Biochemist: The target is a peptidyl-prolyl cis-trans isomerase from Pseudomonadota. Its site combines an exposed strand with neighbouring loops and hydrophobic patches, and the design is an 80-residue minibinder.

The target sequence is: MNDKLRRVQPGDTLTLHFAVRINGGAEVDSSFGAAPITLTLGDGTLTPNLEQWLMGIAPGERHVFQLDPWQAFGEHNPELVQALPLSDFPSDEPPRADSVVEFSLPNGSTLAGRILALTDTHASVDFNHLLAGLPIEFEVEIVEICRQPGD

The starting binder is: RKLNFVGIYDEDNLDGLTPRQRAIIFRKYRVKGIEENGELSEEDLERKREIMKKYPAFAPNYRLYGLGQSNQEDAEILLQ

Predicted starting complex, target first:
């Protein structure tokens, strides 16, 4: 098949360039000007929200998508800002403002949060995604689609 | 209780971090610059360049991995 006629479908392995910018603001990350990256759709590299914007794009196409927070990394949920007692931290690992803290959940996964502030008794920890609540420009250029026949 | 402490880290000890933890710190630098004035300071830019020079093989994929961030869904367990 002619790869230039193929368009992105679920399960494809892609080589692509990307950039993520806060809408009207600073660039957060970009592969442009460096090597493109490779991912397989559905492998967890991108959220399903971002993957859907790749569907139907052909190699050589370059698109910029303007995403509201719910289309990107979600709304900032203030309930995910948790006041944790200082006793939740080992005595030899006291929390510090602007540090990242990790906890494990009962389901075995690890949750990261940013320490916003400290009191004498608690640390305020924001467990939201760092880009939650922000409108995002998502720029992509598909370099190559590698689709393996497989049932 | 729901949470068990795993670790605490920041940009002062990058060598002791896993590649995933480094990507989180790198992302924090970018958001921090945006929160303060819409751009990274020269110090943060220099630190970013140092990280990228030391860990070039992981930087693009870890940047995208942060975009595939499942943390939000997992964090909502805290509300259950």
């Amino acid at each position: 098949m002619n790869d230039k006629l193929r368009r992105v479908q679920p399960g494809d392995t892609l080589t692509l360039h990307f950039a993520v910018r806060i809408n009207g603001g600073a660039e957060v990350d970009s592969s442009f000007g460096a090597a493109p990256i490779t991912l397989t759709l559905g492998d967890g590299t991108l959220t399903p929200n971002l993957e859907q914007w790749l569907m139907g794009i052909a190699p050589g196409e370059r698109h910029v998508f303007q995403l509201d927070p719910w289309q990107a990394f979600g709304e900032h949920n203030p309930e995910l800002v948790q006041a944790l007692p200082l006793s939740d931290f080992p005595s030899d690992e006291p929390p510090r403002a602007d540090s990242v803290v990790e906890f494990s959940l009962p389901n075995g996964s690890t949750l990261a949060g940013r320490i916003l502030a400290l009191t004498d008794t608690h640390a305020s920890v924001d467990f939201n995604h760092l880009l939650a609540g922000l409108p995002i420009e998502f720029e992509v250029e598909i370099v190559e689609i590698c689709r393996q026949p497989g049932d | 209780r729901k949470l068990n402490f795993v670790g605490i880290y920041d940009e002062d000890n990058l060598d002791g971090l896993t590649p995933r933890q480094r990507a989180i710190i790198f992302r924090k630098y970018r958001v921090k610059g945006i929160e303060e004035n819409g751009e990274l300071s020269e110090e943060d830019l220099e630190r970013k360049r140092e990280i990228m020079k030391k860990y070039p093989a992981f930087a693009p994929n870890y940047r995208l991995y942060g975009l595939g961030q499942s943390n939000q869904e997992d964090a909502e367990i805290l509300l259950q």

Structural biologist: Every structure and outcome here is predicted, and none comes from measurement.

Biochemist: Does L79H in the binder favour binding or disfavour it?

Structural biologist: Disfavours it, by prediction. Leu79, in the binder's fourth helix, rests against target Glu79. Histidine keeps that contact and adds a hydrogen bond, but binder Lys28 loses its salt bridge to target Asp98. The local contacts don't explain the decline.

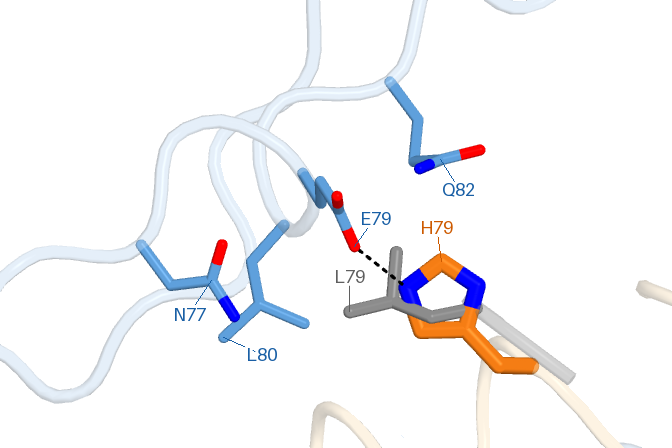
L79H near target Asn77, Glu79, Leu80 and Gln82, with the old side chain gray, the new one orange and target residues blue. In every panel, a dashed line is a polar contact in that particular model; the text goes by what most predictions agree on, which may be fewer bonds.

Biochemist: Characterise the binding outcome of R1S+I8Q+Y9F+P60E.

Structural biologist: Essentially unchanged predicted binding. On the binder's strand, Gln8 adds hydrogen bonds to target Ser99 and the backbone of Pro94 and Arg96. However, Ser1 gives up a salt bridge to target Asp88, Phe9 a hydrogen bond to target Glu102, and Glu60 contact with target Ile37. Gains and losses may cancel.

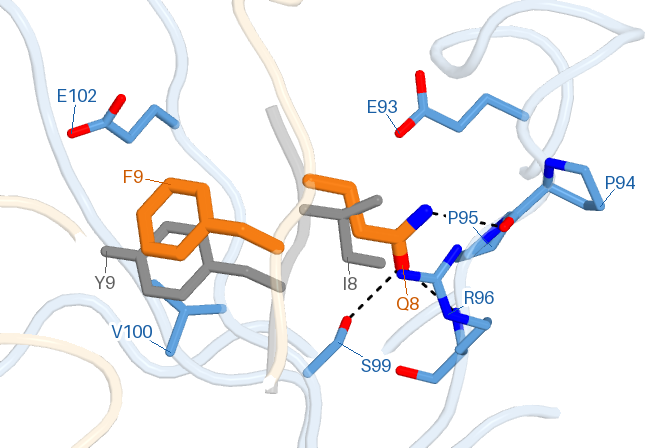
I8Q and Y9F with target Pro94, Arg96, Ser99 and Glu102.

Biochemist: True or false: F5D+L64F+Y65M+N71G would boost affinity.

Structural biologist: False; predicted affinity falls sharply. The mutant cannot be placed reliably on the target, so its contacts are unknown. Binder Phe5 normally nestles among target Phe89, Pro90, Val101 and Phe103, where a short, charged aspartate is plausibly costly, though any of the substitutions could contribute.

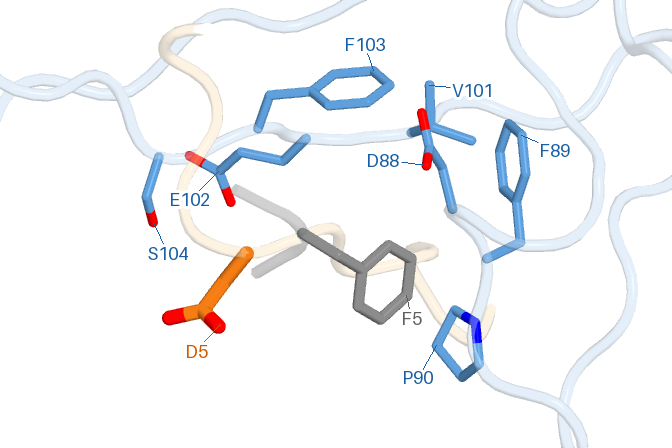
F5D with target Phe89, Pro90, Val101 and Phe103.

Biochemist: Sort F5R+K28F+E35L+L64R into stronger binder, weaker binder or no change.

Structural biologist: No real change is expected. Binder Arg5 keeps phenylalanine's hydrophobic neighbours, probably through its long aliphatic stem, and pairs with target Glu93. In the first helix, Phe28 and Leu35 trade salt bridges for packing, including against target Val100 and Ile22 respectively. Binder Arg64 loses leucine's contacts with target Phe18 and Ile37.

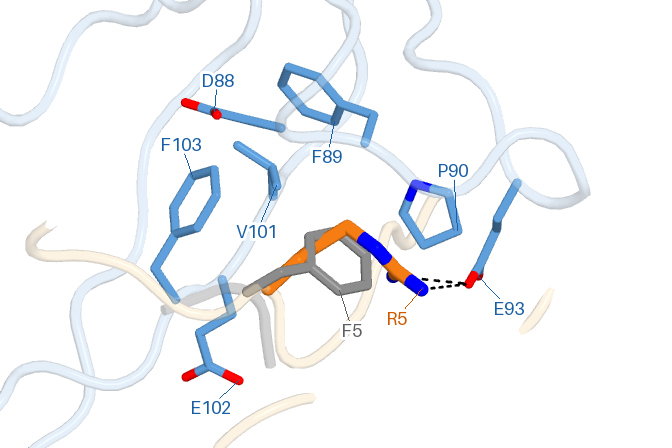
F5R with target Phe89, Pro90, Glu93 and Phe103.

Biochemist: How would you describe the impact of R63H?

Structural biologist: Negligible, as modelled. Arg63, in the binder's third helix, forms a salt bridge with target Asp29 and a hydrogen bond to the Ser30 backbone. Histidine loses both but hydrogen-bonds to Asp29, which may suffice. The starting design remains the incumbent.

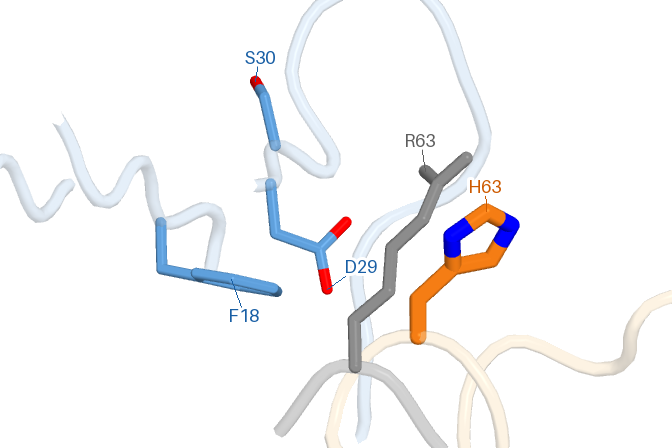
R63H with target Phe18, Asp29 and Ser30.

Biochemist: Does R27L favour binding or disfavour it?

Structural biologist: Favours it greatly in the prediction, and this mutant becomes the incumbent. Arg27, in the binder's first helix, pairs with target Asp29 while lying against Leu130. Leucine contacts both target Leu130 and Leu131, and binder Lys48 takes over the salt bridge. This greasy patch probably suits leucine better than a charged group.

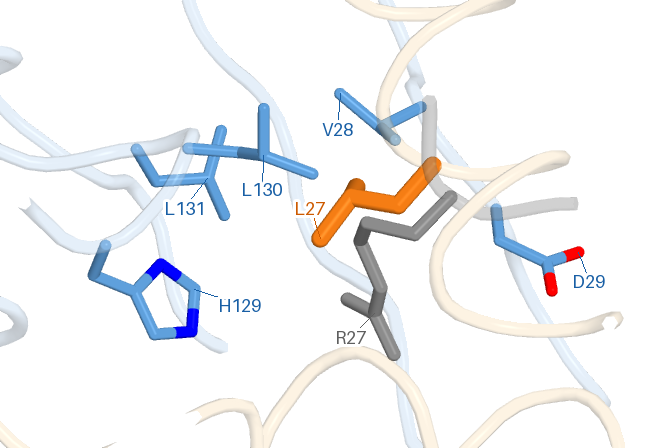
R27L with target Asp29, Leu130 and Leu131.

Biochemist: True or false: adding V6I+I8V+D74E+L78V would raise affinity.

Structural biologist: False; computed affinity drops steeply. Binder Ile6 keeps its strand pairing, and Glu74 gains hydrogen bonds to target Asn107 and Ser109. But Val8 exchanges a broad patch for target Val101 alone, and Val78 leaves target Gln82, Leu111 and Phe127 for Leu105. The smaller side chains may fill their places poorly.

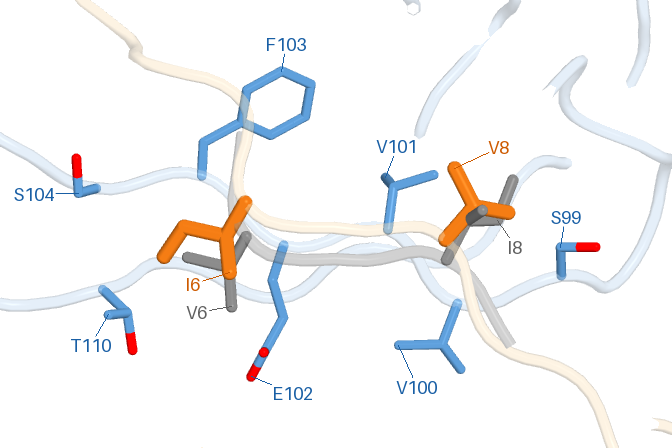
I8V and V6I with target Val101, Glu102, Phe103 and Thr110.

Biochemist: Where does N71Q belong: stronger, weaker or no change?

Structural biologist: Weaker, by prediction. In the incumbent, Asn71 of the fourth helix only grazes target Thr47 and Pro48. Glutamine reaches target Leu111 and hydrogen-bonds to the backbone of Ala112 and Phe127, while binder Asn61 loses its bond to target Thr38. These contacts don't readily explain the result.

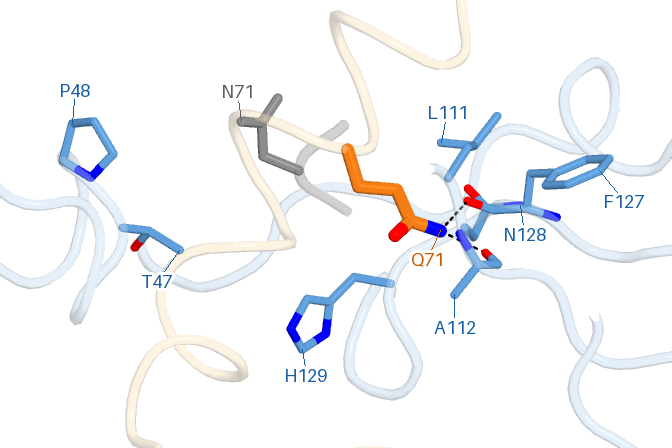
N71Q with target Thr47, Leu111, Ala112 and Phe127.

Biochemist: What impact does L3I+K48Y+N61Q+Y65L have?

Structural biologist: Negligible, the predictions suggest. Binder Ile3 still touches target Phe103. Tyr48 forfeits the salt bridge to target Asp29, while Gln61 and Leu65 draw back from target Ile37 and Thr45. New hydrogen bonds elsewhere, to target His129 and Asn107, may compensate.

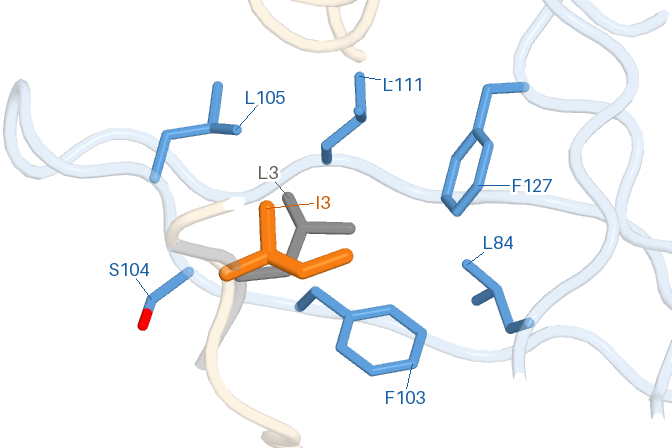
L3I with target Leu84, Phe103, Leu105 and Phe127.

Biochemist: Does Y62F favour binding or disfavour it?

Structural biologist: Disfavours it, as modelled. Tyr62, in the binder's third helix, has no persistent partner, whereas phenylalanine meets target Leu46. Meanwhile binder Lys48 and Asn61 lose their polar links to target Asp29 and Thr38, so removing the hydroxyl may shift how this region sits.

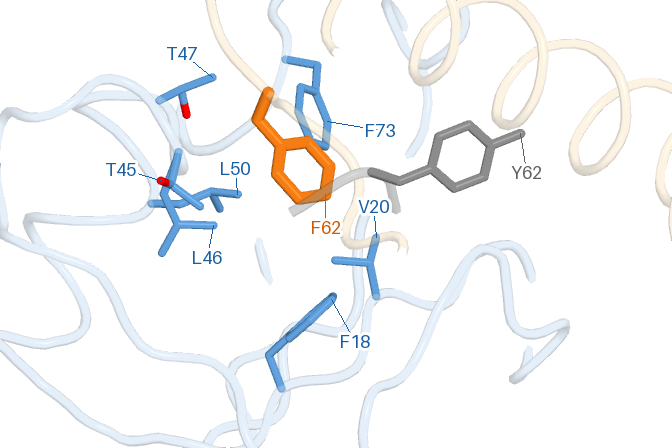
Y62F, with the old binder overlaid on the new pose, near target Phe18, Leu46 and Phe73.

Biochemist: Characterise the outcome of I8T+I34V+G66V+D74A.

Structural biologist: Improved predicted binding, making this the incumbent, with R27L retained. Binder Thr8 hydrogen-bonds to target Glu93, where isoleucine offers only packing. Val34 swaps target Val28 for Asn23, Val66 keeps the backbone bond to target His129, and Ala74 settles against target Leu80, replacing a loosely engaged aspartate. Both the hydroxyl and the small nonpolar group look well matched, but no substitution can be credited alone.

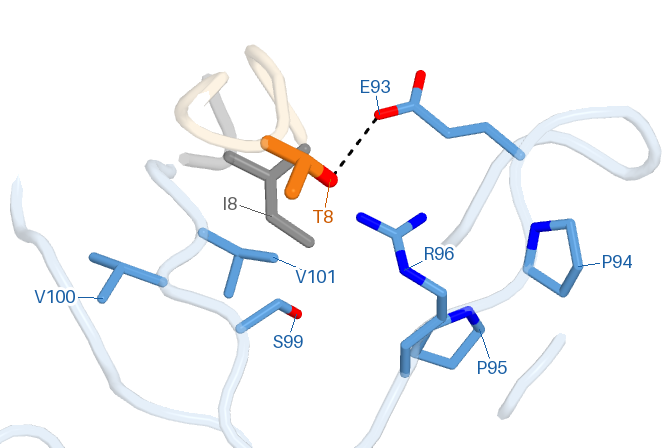
I8T with target Glu93, Pro95, Ser99 and Val101.

Biochemist: True or false: K48L would boost affinity.

Structural biologist: False; expected affinity goes down. At this point neither residue at this second-helix position holds a lasting contact with the target. Binder Arg63 and Leu67 both lose touch with target Phe18, so the effect may be indirect.

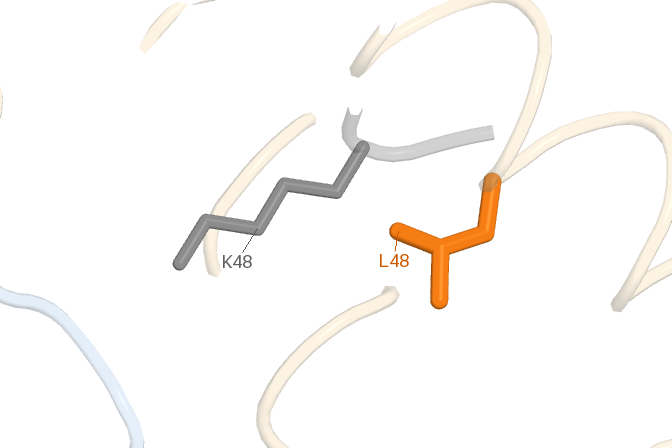
K48L, with the old binder overlaid on the new pose and no target residue near enough to draw.

Biochemist: Sort L3A+K48S+R63L+L67V: stronger, weaker or no change?

Structural biologist: Much weaker, by prediction. Binder Leu3 spans target Leu84, Phe103, Leu105 and Phe127, but alanine reaches only Phe103. Likewise, binder Leu67 touches target Phe18, Asp29, Leu46 and Phe73, but valine keeps only Phe73. Leu63 cannot form the salt bridge to target Asp29, and Ser48 stays off the interface. Lost hydrophobic packing is a likely contributor.

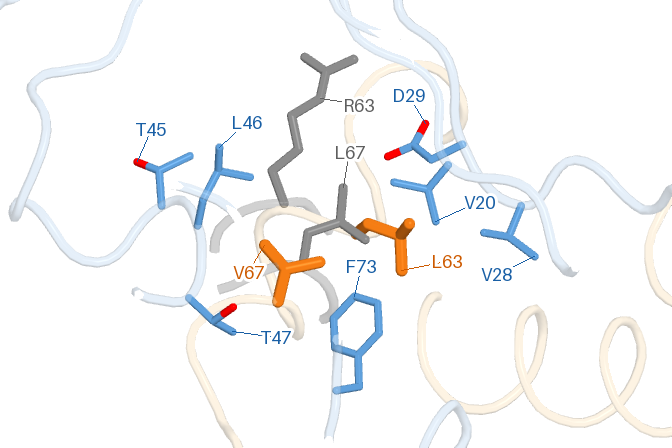
L67V and R63L with target Val20, Asp29, Leu46 and Phe73.

Biochemist: How would you describe the impact of N71Q on this incumbent?

Structural biologist: Negative, as computed. Binder Asn71 now hydrogen-bonds to target Asn128 and the backbone of Phe73, Glu75 and His129. Glutamine bonds instead to the target backbone at Ala112 and Phe127. Its extra methylene seems to steer it to a less useful spot in both backgrounds.

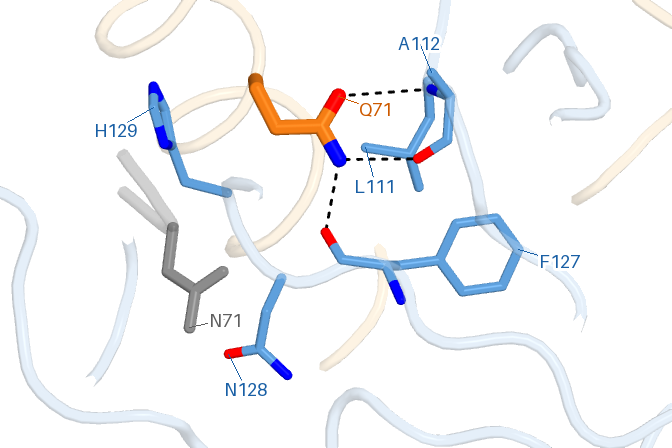
N71Q, with the old binder overlaid on the new pose, near target Ala112, Phe127 and Asn128.

Biochemist: Does I77E favour binding or disfavour it?

Structural biologist: It is predicted to disfavour it strongly. Ile77, in the binder's fourth helix, lies against target Leu105 and Leu111. Glutamate retains only Leu105, and binder Arg63 loses its salt bridge. A carboxylate probably pays to shed water here with no charged partner in return.

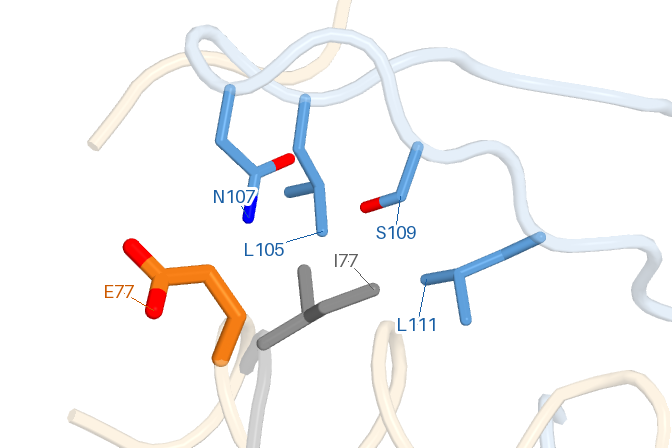
I77E with target Leu105, Asn107, Ser109 and Leu111.

Biochemist: Characterise the outcome of V31A.

Structural biologist: Impaired binding, in the model. Val31, in the binder's first helix, brushes target Ile22, Leu130 and Leu131, while alanine just skims target Arg114. Such light contacts explain little, though losses at binder Leu3, Phe5 and Thr8 suggest a wider shift.

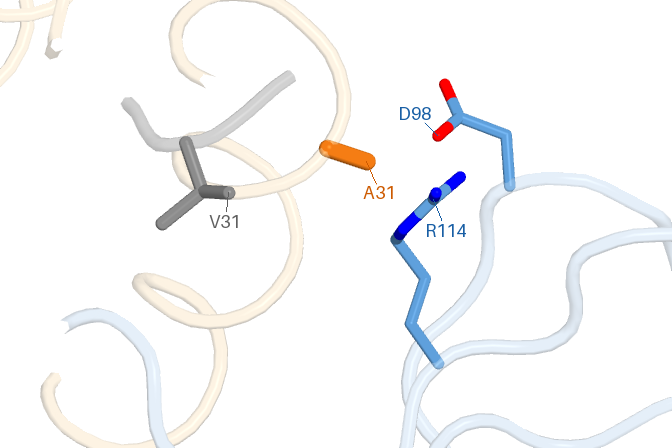
V31A, with the old binder overlaid on the new pose, near target Asp98 and Arg114.

Biochemist: True or false: L3S+F5W+Q21R+K48I would raise affinity.

Structural biologist: False; predicted affinity falls a long way. Binder Ser3 abandons leucine's hydrophobic cluster, and Trp5 loses target Val101. Arg21 gains a salt bridge to target Glu102, and Ile48 has no stable partner. Shrinking Leu3 is again a suspect, though it isn't isolated.

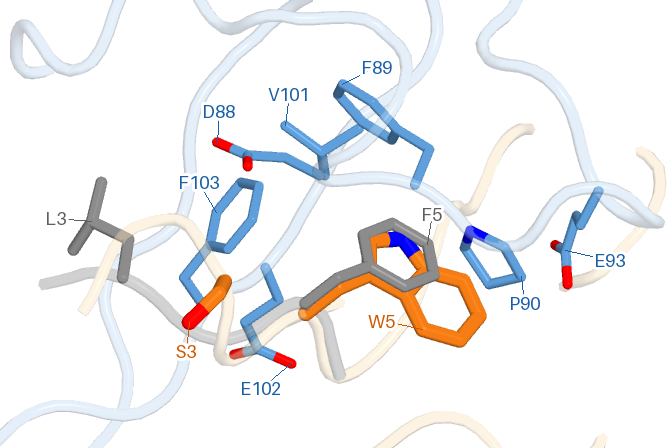
F5W and L3S with target Asp88, Phe89, Val101 and Phe103.

Biochemist: Is F5M+Q21Y+L27M+R63K stronger, weaker or no different?

Structural biologist: Much weaker, as modelled. Binder Met5 and Met27 keep their predecessors' partners, and Tyr21 leans on target Glu102. Lys63, however, loses arginine's salt bridge to target Asp29 and its packing against Phe18 and Thr45, while binder Thr8 loses its bonds to target Glu93. The cost may be shared.

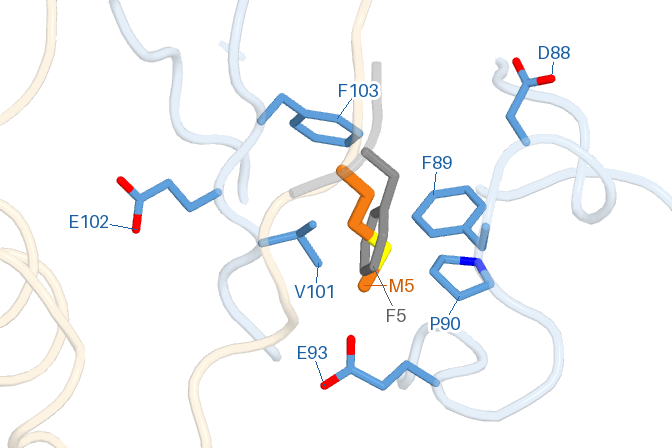
F5M with target Phe89, Pro90, Glu93 and Phe103.

Biochemist: Which design comes out best?

Structural biologist: The one carrying I8T+R27L+I34V+G66V+D74A. It is predicted to bind far better than the start, with a confidently modelled interface.

Its sequence is: RKLNFVGTYDEDNLDGLTPRQRAIIFLKYRVKGVEENGELSEEDLERKREIMKKYPAFAPNYRLYVLGQSNQEAAEILLQ

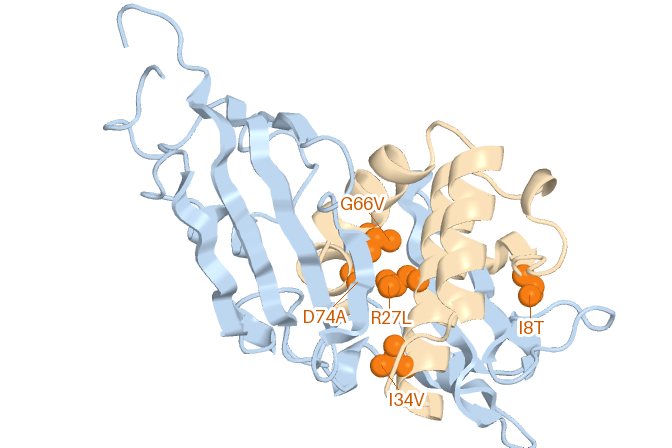
The final complex, with the target pale blue, the binder pale orange and side chains that differ from the start as orange spheres.

Biochemist: So what does this target want from a binder?

Structural biologist: The predictions favour a strand paired with the target backbone from Val100 to Ser104, supported by substantial hydrophobic side chains at binder positions 3 and 5. Arginine at 5 is tolerated in one combination. The clearest single gain is leucine at 27, against target Leu130 and Leu131. Binder Thr8, Val34, Val66 and Ala74 help as a group.

In the later helices, the predictions favour Leu67 against target Phe18, Leu46 and Phe73, Ile77 and Leu78 against target Leu111, and asparagine at 71. Position 63 seems to want a partner for target Asp29, with arginine or histidine serving in the starting design.

They argue against charge at 77, glutamine at 71, and L79H, Y62F, K48L or V31A. Less certainly, since the substitutions come in groups, they discourage aspartate at 5 and shrinking binder Leu3, Leu67 or Leu78.